Side-chain replacements in a minibinder against a Desulfovibrio HMA2 domain-containing protein

The target is an HMA2 domain-containing protein from Desulfovibrio.

Target sequence: MMLANLKFLKYVRSFTEGRVRLRHPALENPRIAGAAQRSLEGIPGIREVGINTQTGSVLLLYDPAVLDRETLADKGVLWAQWLDECLRDGTIRTPPSL

Starting minibinder: NVVLVMSEEEERLVELLARLKEKFENGEISPAEVMEAFYEMSDDEIDRLQELFNFAEAHAKESKRLRELVRLNEFLHKAFWRYLDEQQ

Here is the predicted structure of the unmutated complex.
């Protein structure tokens, strides 16, 4: 049985079918948030991306028929790693592609 | 040829999770209390714990201690999903 990466558990704040809210401090930087929003909007199955740079939160609305919970969790780990790198280096790296 | 060596810090993290699991299973703490303890861990502590869980998952049949680590990871995920359910 495959369990989600602990980074997923660390950053997810709410998760219902079709709706997930995440928090990451790198998203408080508007340049990182802008890059994240553009890349997330390109993911098949994502319907809406809302980022709040005051809190570092992102709300994702998605189609569960296209993105199931396990797939979203796996992609979320790659995104969390990218955000960790951006925060650590102070630079905007290329976001993960799908 | 498979050896698990844990640092003093890693031993403390595993012991904390084991205590949380016992209390959770006894009904003494809630899923929220488990996750609050988890959220207090640093990024480095989480990375180390993830490496331990990955190692234990890969080698679980080799020792009781490694199987116990797999069960700790499973406990944490169970608490997490129950915590998210309570947030609805």
């Amino acid at each position: 049985m495959m369990l989600a990466n602990l980074k997923f558990l660390k950053y997810v704040r709410s998760f219902t079918e079709g709706r997930v809210r995440l928090r990451h401090p790198a998203l408080e930087n508007p340049r990182i948030a802008g890059a994240a929003q553009r890349s997330l909007e390109g993911i098949p199955g994502i319907r809406e991306v809302g980022i709040n740079t005051q809190t570092g939160s992102v709300l994702l609305l998605y189609d569960p028929a296209v993105l199931d919970r396990e797939t979203l969790a796996d992609k979320g780990v790659l995104w969390a790693q990218w955000l960790d790198e951006c925060l650590r280096d102070g630079t905007i790296r290329t976001p993960p592609s799908l | 040829n498979v050896v698990l060596v844990m640092s003093e810090e890693e031993e403390r993290l595993v012991e904390l999770l084991a205590r949380l699991k016992e209390k959770f299973e006894n009904g003494e703490i809630s899923p929220a209390e488990v996750m609050e303890a988890f959220y207090e861990m640093s990024d480095d502590e989480i990375d180390r714990l993830q490496e331990l869980f990955n190692f234990a998952e890969a080698h679980a049949k080799e020792s009781k201690r490694l199987r116990e680590l797999v069960r700790l990871n499973e406990f944490l995920h169970k608490a997490f999903w129950r915590y998210l359910d309570e947030q609805q």

Every judgment of binding below comes from a predicted interface, so structures and outcomes alike are computed rather than measured.

The first mutant has phenylalanine in place of His77, a residue of the binder's fourth helix that touches target Leu3, Ala4 and Leu9 and hydrogen-bonds to the Ala4 backbone. The calculation disfavors it. Phenylalanine contacts target Met2, Ala4 and Leu9, but its ring cannot make the hydrogen bond, which probably explains the loss. The starting design remains the incumbent, the best so far.

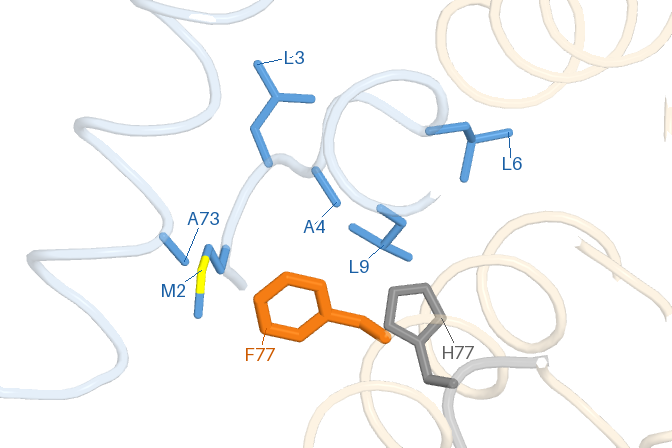
Phenylalanine in place of His77 near target Leu3, Ala4 and Leu9, with the old side chain gray, the new one orange and target residues blue. In every panel, a dashed line is a polar contact in that particular model; the text follows the consensus of the predictions, so the two can differ.

The next mutant combines tyrosines in place of Ile46 and Glu57, in the third helix, with tryptophan in place of His77. Ile46 lies against target Leu6 and Lys10, while Glu57 has no lasting contact. Predicted affinity is lower. Tyr46 keeps only Lys10, Tyr57 reaches target Leu3, and Trp77 meets target Leu9 and Val77 without the Ala4 bond. Any of these large rings could be responsible.

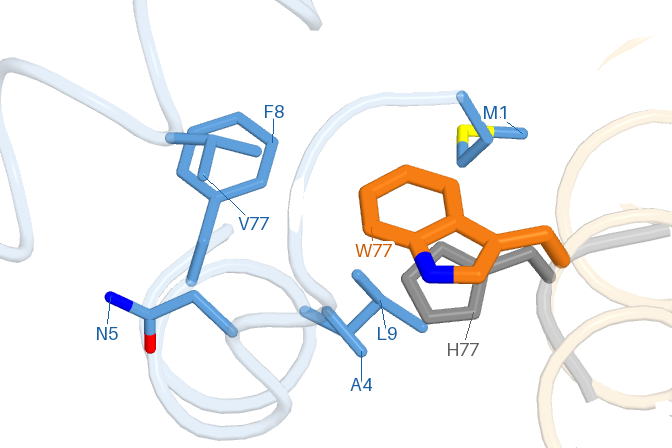
Tryptophan in place of His77 near target Ala4, Leu9 and Val77, with the old binder superposed on the new pose.

Arginine in place of Asp47 reverses a third-helix charge that pairs with target Lys7. The replacement is predicted to be harmless, though it is not retained. Arg47 finds no stable partner, which suggests that the salt bridge contributes little.

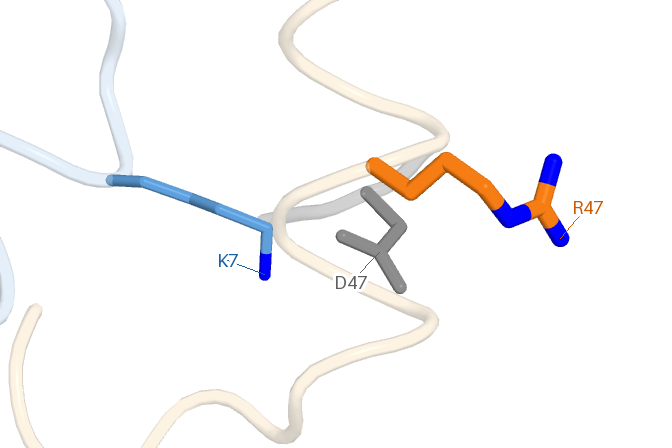
Arginine in place of Asp47, with target Lys7.

Tyrosine in place of Phe80 adds a hydroxyl to a fourth-helix ring resting on target Phe8, Leu9 and Val12. Predicted affinity is essentially unchanged, and the incumbent stands. Tyr80 keeps the first two contacts and hydrogen-bonds to the Val12 backbone, apparently an even exchange for the packing there.

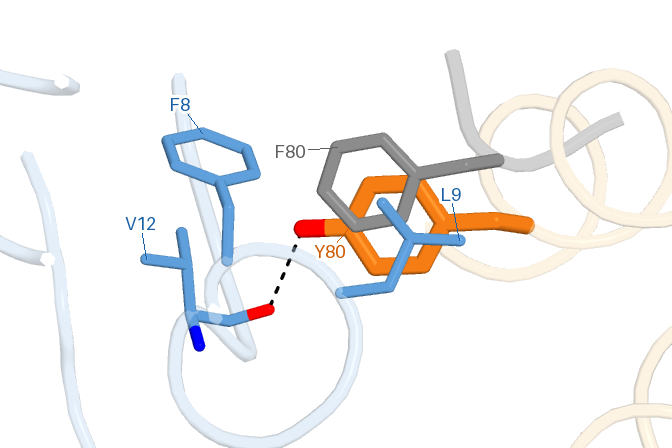
Tyrosine in place of Phe80, with target Phe8, Leu9 and Val12.

Another mutant carries leucine in place of Phe38 and valines in place of Ile46 and His77. Phe38, in the second helix, covers target Leu9 and Lys10, beside the Leu6 contact of Ile46, and His77 holds the target's Ala4 backbone. The set is predicted to be damaging. Leu38 touches only Leu9, Val46 meets Leu6 and target Lys7, and Val77 merely packs against Ala4. Thinner packing and the missing hydrogen bond are both plausible causes.

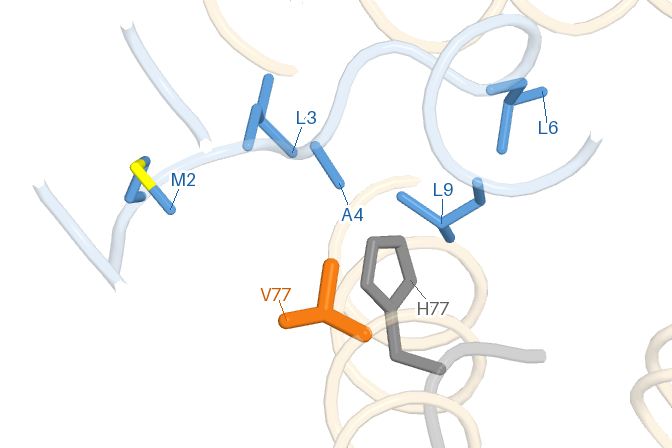
Valine in place of His77, with target Leu3, Ala4 and Leu9.

Valine in place of Phe38, on its own, removes the ring lying over target Leu9 and Lys10. Predicted affinity decreases. Val38 only grazes Lys10, and binder Leu76 and Trp81 lose target Leu9 and Phe8, respectively. The ring seems to support the surrounding hydrophobic cluster.

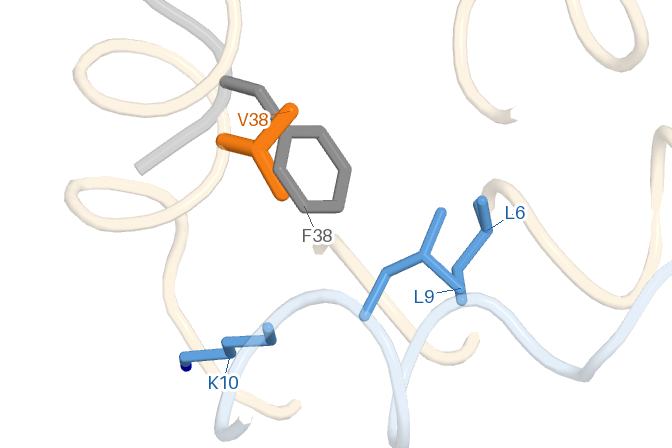
Valine in place of Phe38, with target Leu6, Leu9 and Lys10.

Phenylalanines in place of Gln50 and His77 come together with methionine in place of Glu74. Gln50, in the third helix, touches target Asn5 and Leu6 and bonds to the Leu6 backbone, while Glu74 and His77 both touch target Leu3. This mutant is disfavored by the calculation. The binder shifts, bringing Phe50 to target Leu9 and Lys10, Met74 to Leu6, and Phe77 to target Met2, Asn5 and Leu6. Losing the backbone bonds of both Gln50 and His77 may let it slide.

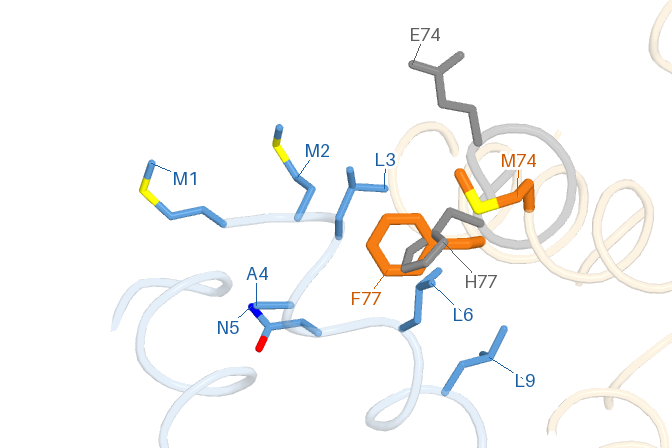
Phenylalanine in place of His77 and methionine in place of Glu74, with target Met2, Leu3, Asn5 and Leu6.

Tyrosine in place of Gln50 alters only the residue bonded to the target's Leu6 backbone. Predicted affinity falls sharply. No reliable binding arrangement emerges, so the contacts offer no explanation, although a rigid ring may fit poorly where a slender amide sat.

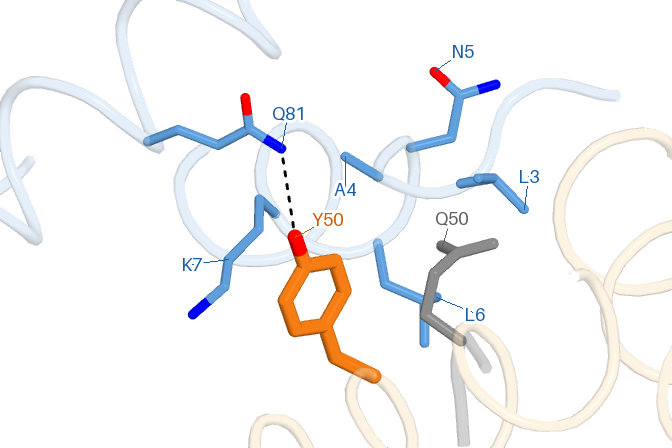
Tyrosine in place of Gln50, with target Ala4, Asn5, Leu6 and Lys7.

Serine in place of Asp43 removes a third-helix carboxylate that forms a salt bridge with target Lys10 and lies near target Asp84. The calculation strongly favors this mutant, which becomes the incumbent. Ser43 hydrogen-bonds to Asp84, and the backbone of binder Met41 now bonds to Lys10. Relief of the repulsion between two acids probably outweighs the lost bridge, especially as the lysine finds another partner.

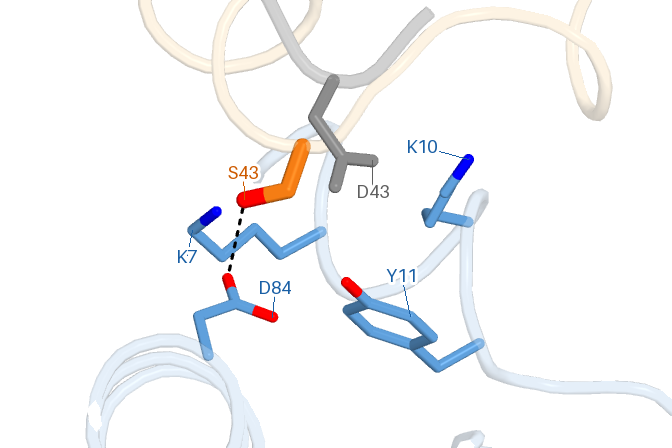
Serine in place of Asp43, with target Lys7, Lys10 and Asp84.

Onto that design go histidine in place of Tyr39, valine in place of Ile46 and isoleucine in place of Leu84. Tyr39, in the second helix, touches target Lys10 and Arg13, Ile46 touches target Leu6, and Leu84, in the fourth helix, touches Arg13. The combination is predicted to be advantageous, and all three pass into the new incumbent. His39 keeps its packing and adds hydrogen bonds to Arg13 and the target's Leu9 backbone. Val46 meets Leu6 and Lys10, Ile84 meets target Ser14 and Phe15, and binder Gln88 bonds to the Phe15 backbone. The new hydrogen bonds may explain the gain, but no single replacement can be credited. Ser43 loses its bond to target Asp84, suggesting that removing the charge mattered more than that bond.

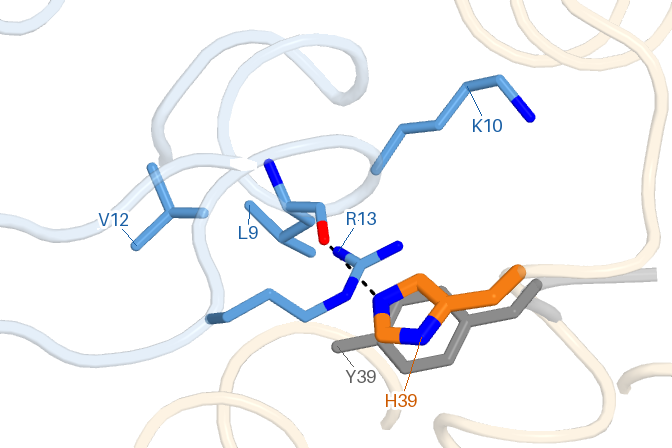
Histidine in place of Tyr39, with target Leu9, Lys10 and Arg13.

The following mutant has valine in place of Met35, aspartate in place of Glu74 and arginine in place of Gln88. Met35 packs against target Leu9, Glu74 brushes target Leu3, and the terminal Gln88 touches target Thr16 and bonds to the neighboring Phe15 backbone. Predicted affinity is much lower. Val35 and Asp74 make no persistent contact, and Arg88 lies near target Arg69. Lost contacts and repulsion between the arginines may both contribute.

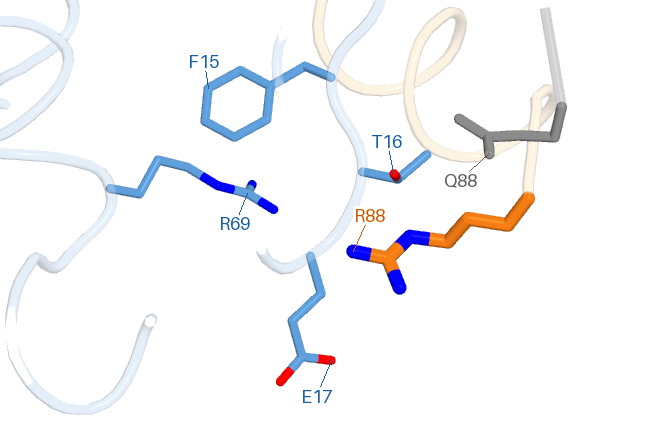
Arginine in place of Gln88, with target Phe15, Thr16 and Arg69.

Glutamate in place of Ser42 changes a loop residue that scarcely reaches target Lys10. It is predicted to be tolerated but is not adopted. The contact remains marginal and no salt bridge forms, so the added charge seems to do little.

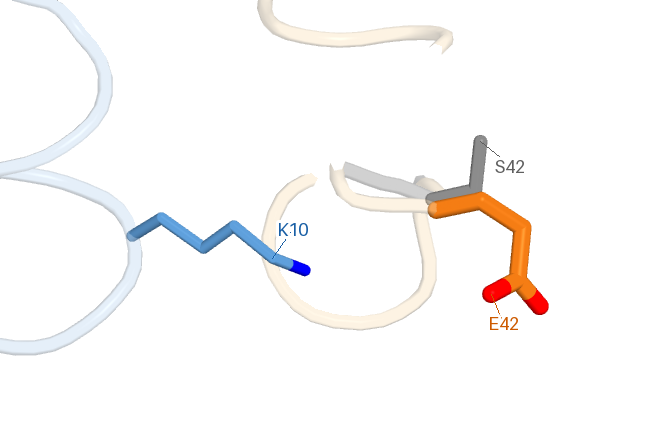
Glutamate in place of Ser42, with target Lys10.

Asparagine in place of Gln50 shortens by one carbon the amide that contacts target Asn5 and Leu6. The replacement is predicted to be very harmful. Asn50 bonds to the target backbone at both Ala4 and Leu6, but binder His77 loses its hold on target Leu3 and Ala4. The shorter side chain may make its bonds only by pulling the interface out of alignment.

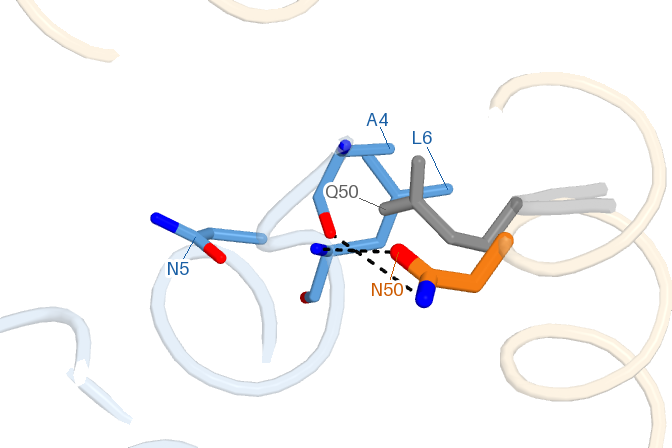
Asparagine in place of Gln50, with target Ala4, Asn5 and Leu6.

Serine in place of Gln50 is then joined by leucine in place of Asp44 and phenylalanine in place of Gln88. Asp44, in the third helix, forms a salt bridge with target Arg88, and the two glutamines bond to the target backbone at Leu6 and Phe15. The calculation heavily disfavors the trio. Leu44 hardly reaches the arginine, and Phe88 keeps only the packing on target Thr16. Ser50 retains the Leu6 bond, yet binder His77 again loses target Ala4. This fits a need for glutamine's length, although the other losses may share the blame.

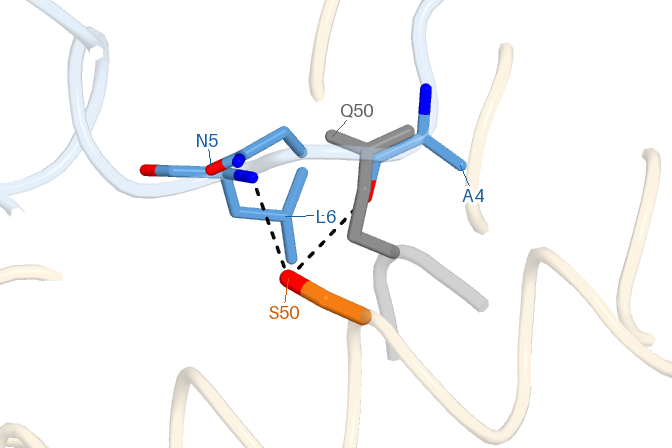
Serine in place of Gln50, with target Ala4, Asn5 and Leu6.

Lysine in place of Leu49 charges a third-helix position in faint contact with target Leu6. Predicted affinity decreases. Lys49 and binder Phe38 both now pack against Leu6, so lost contact is not the explanation. There may be a cost to placing a charge beside this hydrophobic residue.

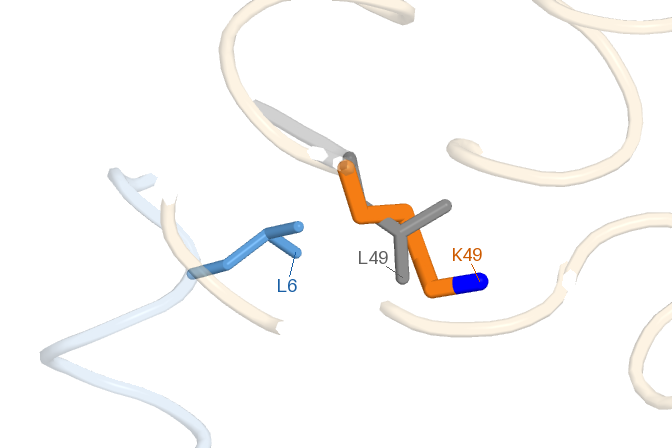
Lysine in place of Leu49, with target Leu6.

Glutamate in place of Trp81 removes a fourth-helix ring that spans target Phe8, Phe15 and Arg69. The calculation is indifferent, and tryptophan stays. Glu81 forms a salt bridge with Arg69, which appears to compensate for the aromatic packing.

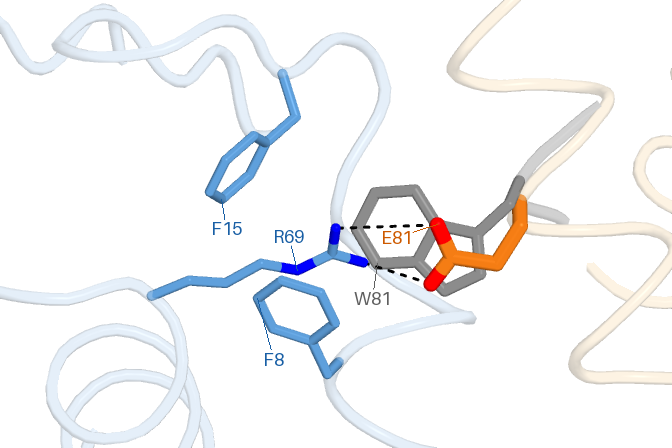
Glutamate in place of Trp81, with target Phe8, Phe15 and Arg69.

Serine in place of Ile84 shrinks the side chain lying on target Ser14 and Phe15. It is predicted to be harmful. Ser84 bonds to the Phe15 backbone, but binder Gln88 stops doing so. One hydrogen bond thus seems merely to displace another while the packing is lost.

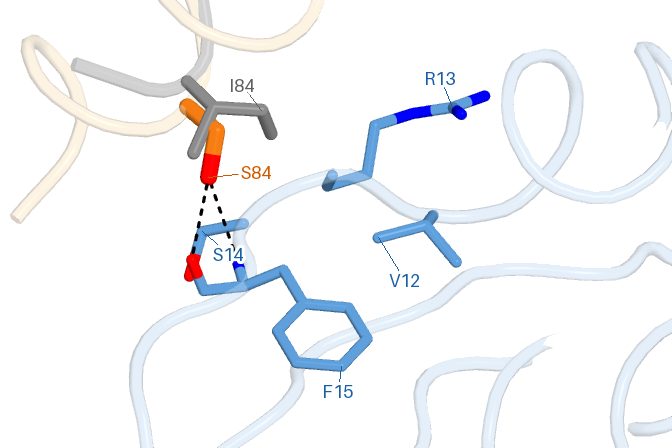
Serine in place of Ile84, with target Ser14 and Phe15.

A further mutant has aspartate in place of Val46, valine in place of Phe80 and leucine in place of Trp81. Val46 touches target Leu6 and Lys10, and the two rings share target Phe8 among their contacts. Predicted affinity drops steeply. Asp46 pairs with Lys10 but leaves Leu6, Val80 reaches only target Leu9, and Leu81 makes no steady contact. The new salt bridge probably cannot repay so much lost hydrophobic packing.

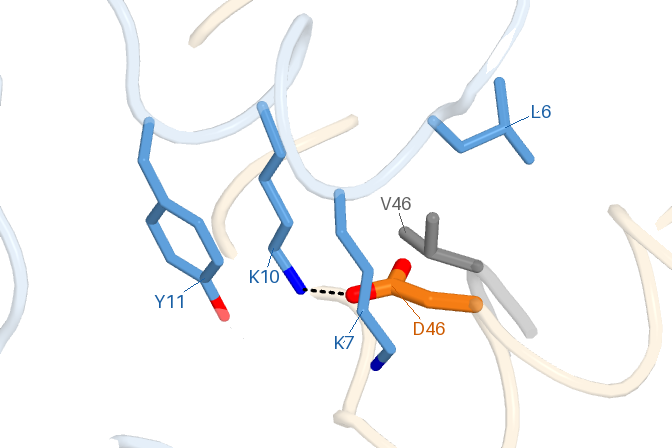
Aspartate in place of Val46, with target Leu6, Lys7 and Lys10.

Phenylalanine in place of Leu66, histidine in place of Asn73 and valine in place of His77 all fall in the fourth helix. Leu66 has no regular target contact, Asn73 touches target Leu3, and His77 bonds to the target's Ala4 backbone. Predicted affinity holds level, and the incumbent is kept. Phe66 also makes no regular contact and Val77 packs against Ala4, while His73 takes over the backbone bond. That transfer may be why losing His77 is tolerated here, unlike in earlier mutants.

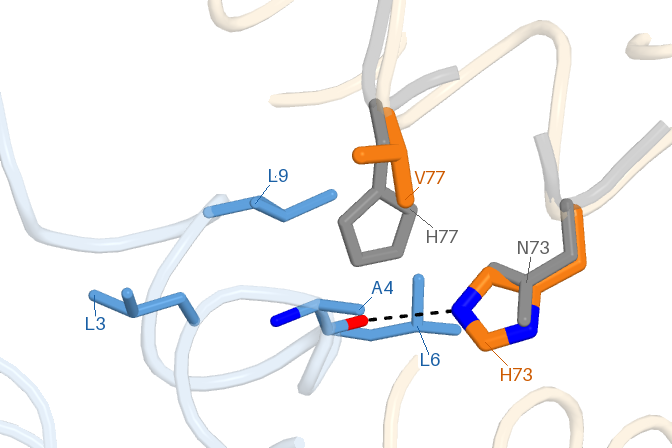
Valine in place of His77 and histidine in place of Asn73, with target Leu3, Ala4 and Leu9.

The best design overall therefore carries histidine in place of Tyr39, serine in place of Asp43, valine in place of Ile46 and isoleucine in place of Leu84. Its modelled interface is confident, and its predicted affinity is far higher than that of the starting design.

Final sequence: NVVLVMSEEEERLVELLARLKEKFENGEISPAEVMEAFHEMSSDEVDRLQELFNFAEAHAKESKRLRELVRLNEFLHKAFWRYIDEQQ

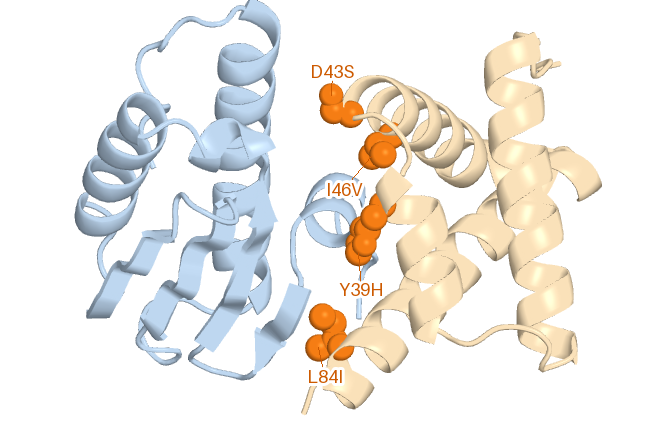
The final complex, with the target pale blue, the binder pale orange and side chains that differ from the start shown as orange spheres.

The predictions favor a binder that covers the target's Leu6, Phe8 and Leu9 with hydrophobic side chains while hydrogen-bonding to the nearby backbone. On the binder, this means a large ring at position 38, phenylalanine or tyrosine at 80, and nonpolar residues at 46 and 49. Glutamine is preferred at 50 over every shorter or aromatic alternative tried, and a histidine should reach the target's Ala4 backbone from 77, or possibly from 73. Along the target's strand, the favored design uses His39, Ile84 and Gln88, while position 81 accepts tryptophan or an acid paired with target Arg69.

The clearest gain comes from a small neutral residue at binder position 43, whereas an acid there, close to target Asp84, is disfavored despite its salt bridge. Binder positions 42 and 47 appear permissive. The calculations argue against shrinking the hydrophobic cluster or giving up backbone hydrogen bonds for bulk and, less certainly, against a positive charge near target Arg69.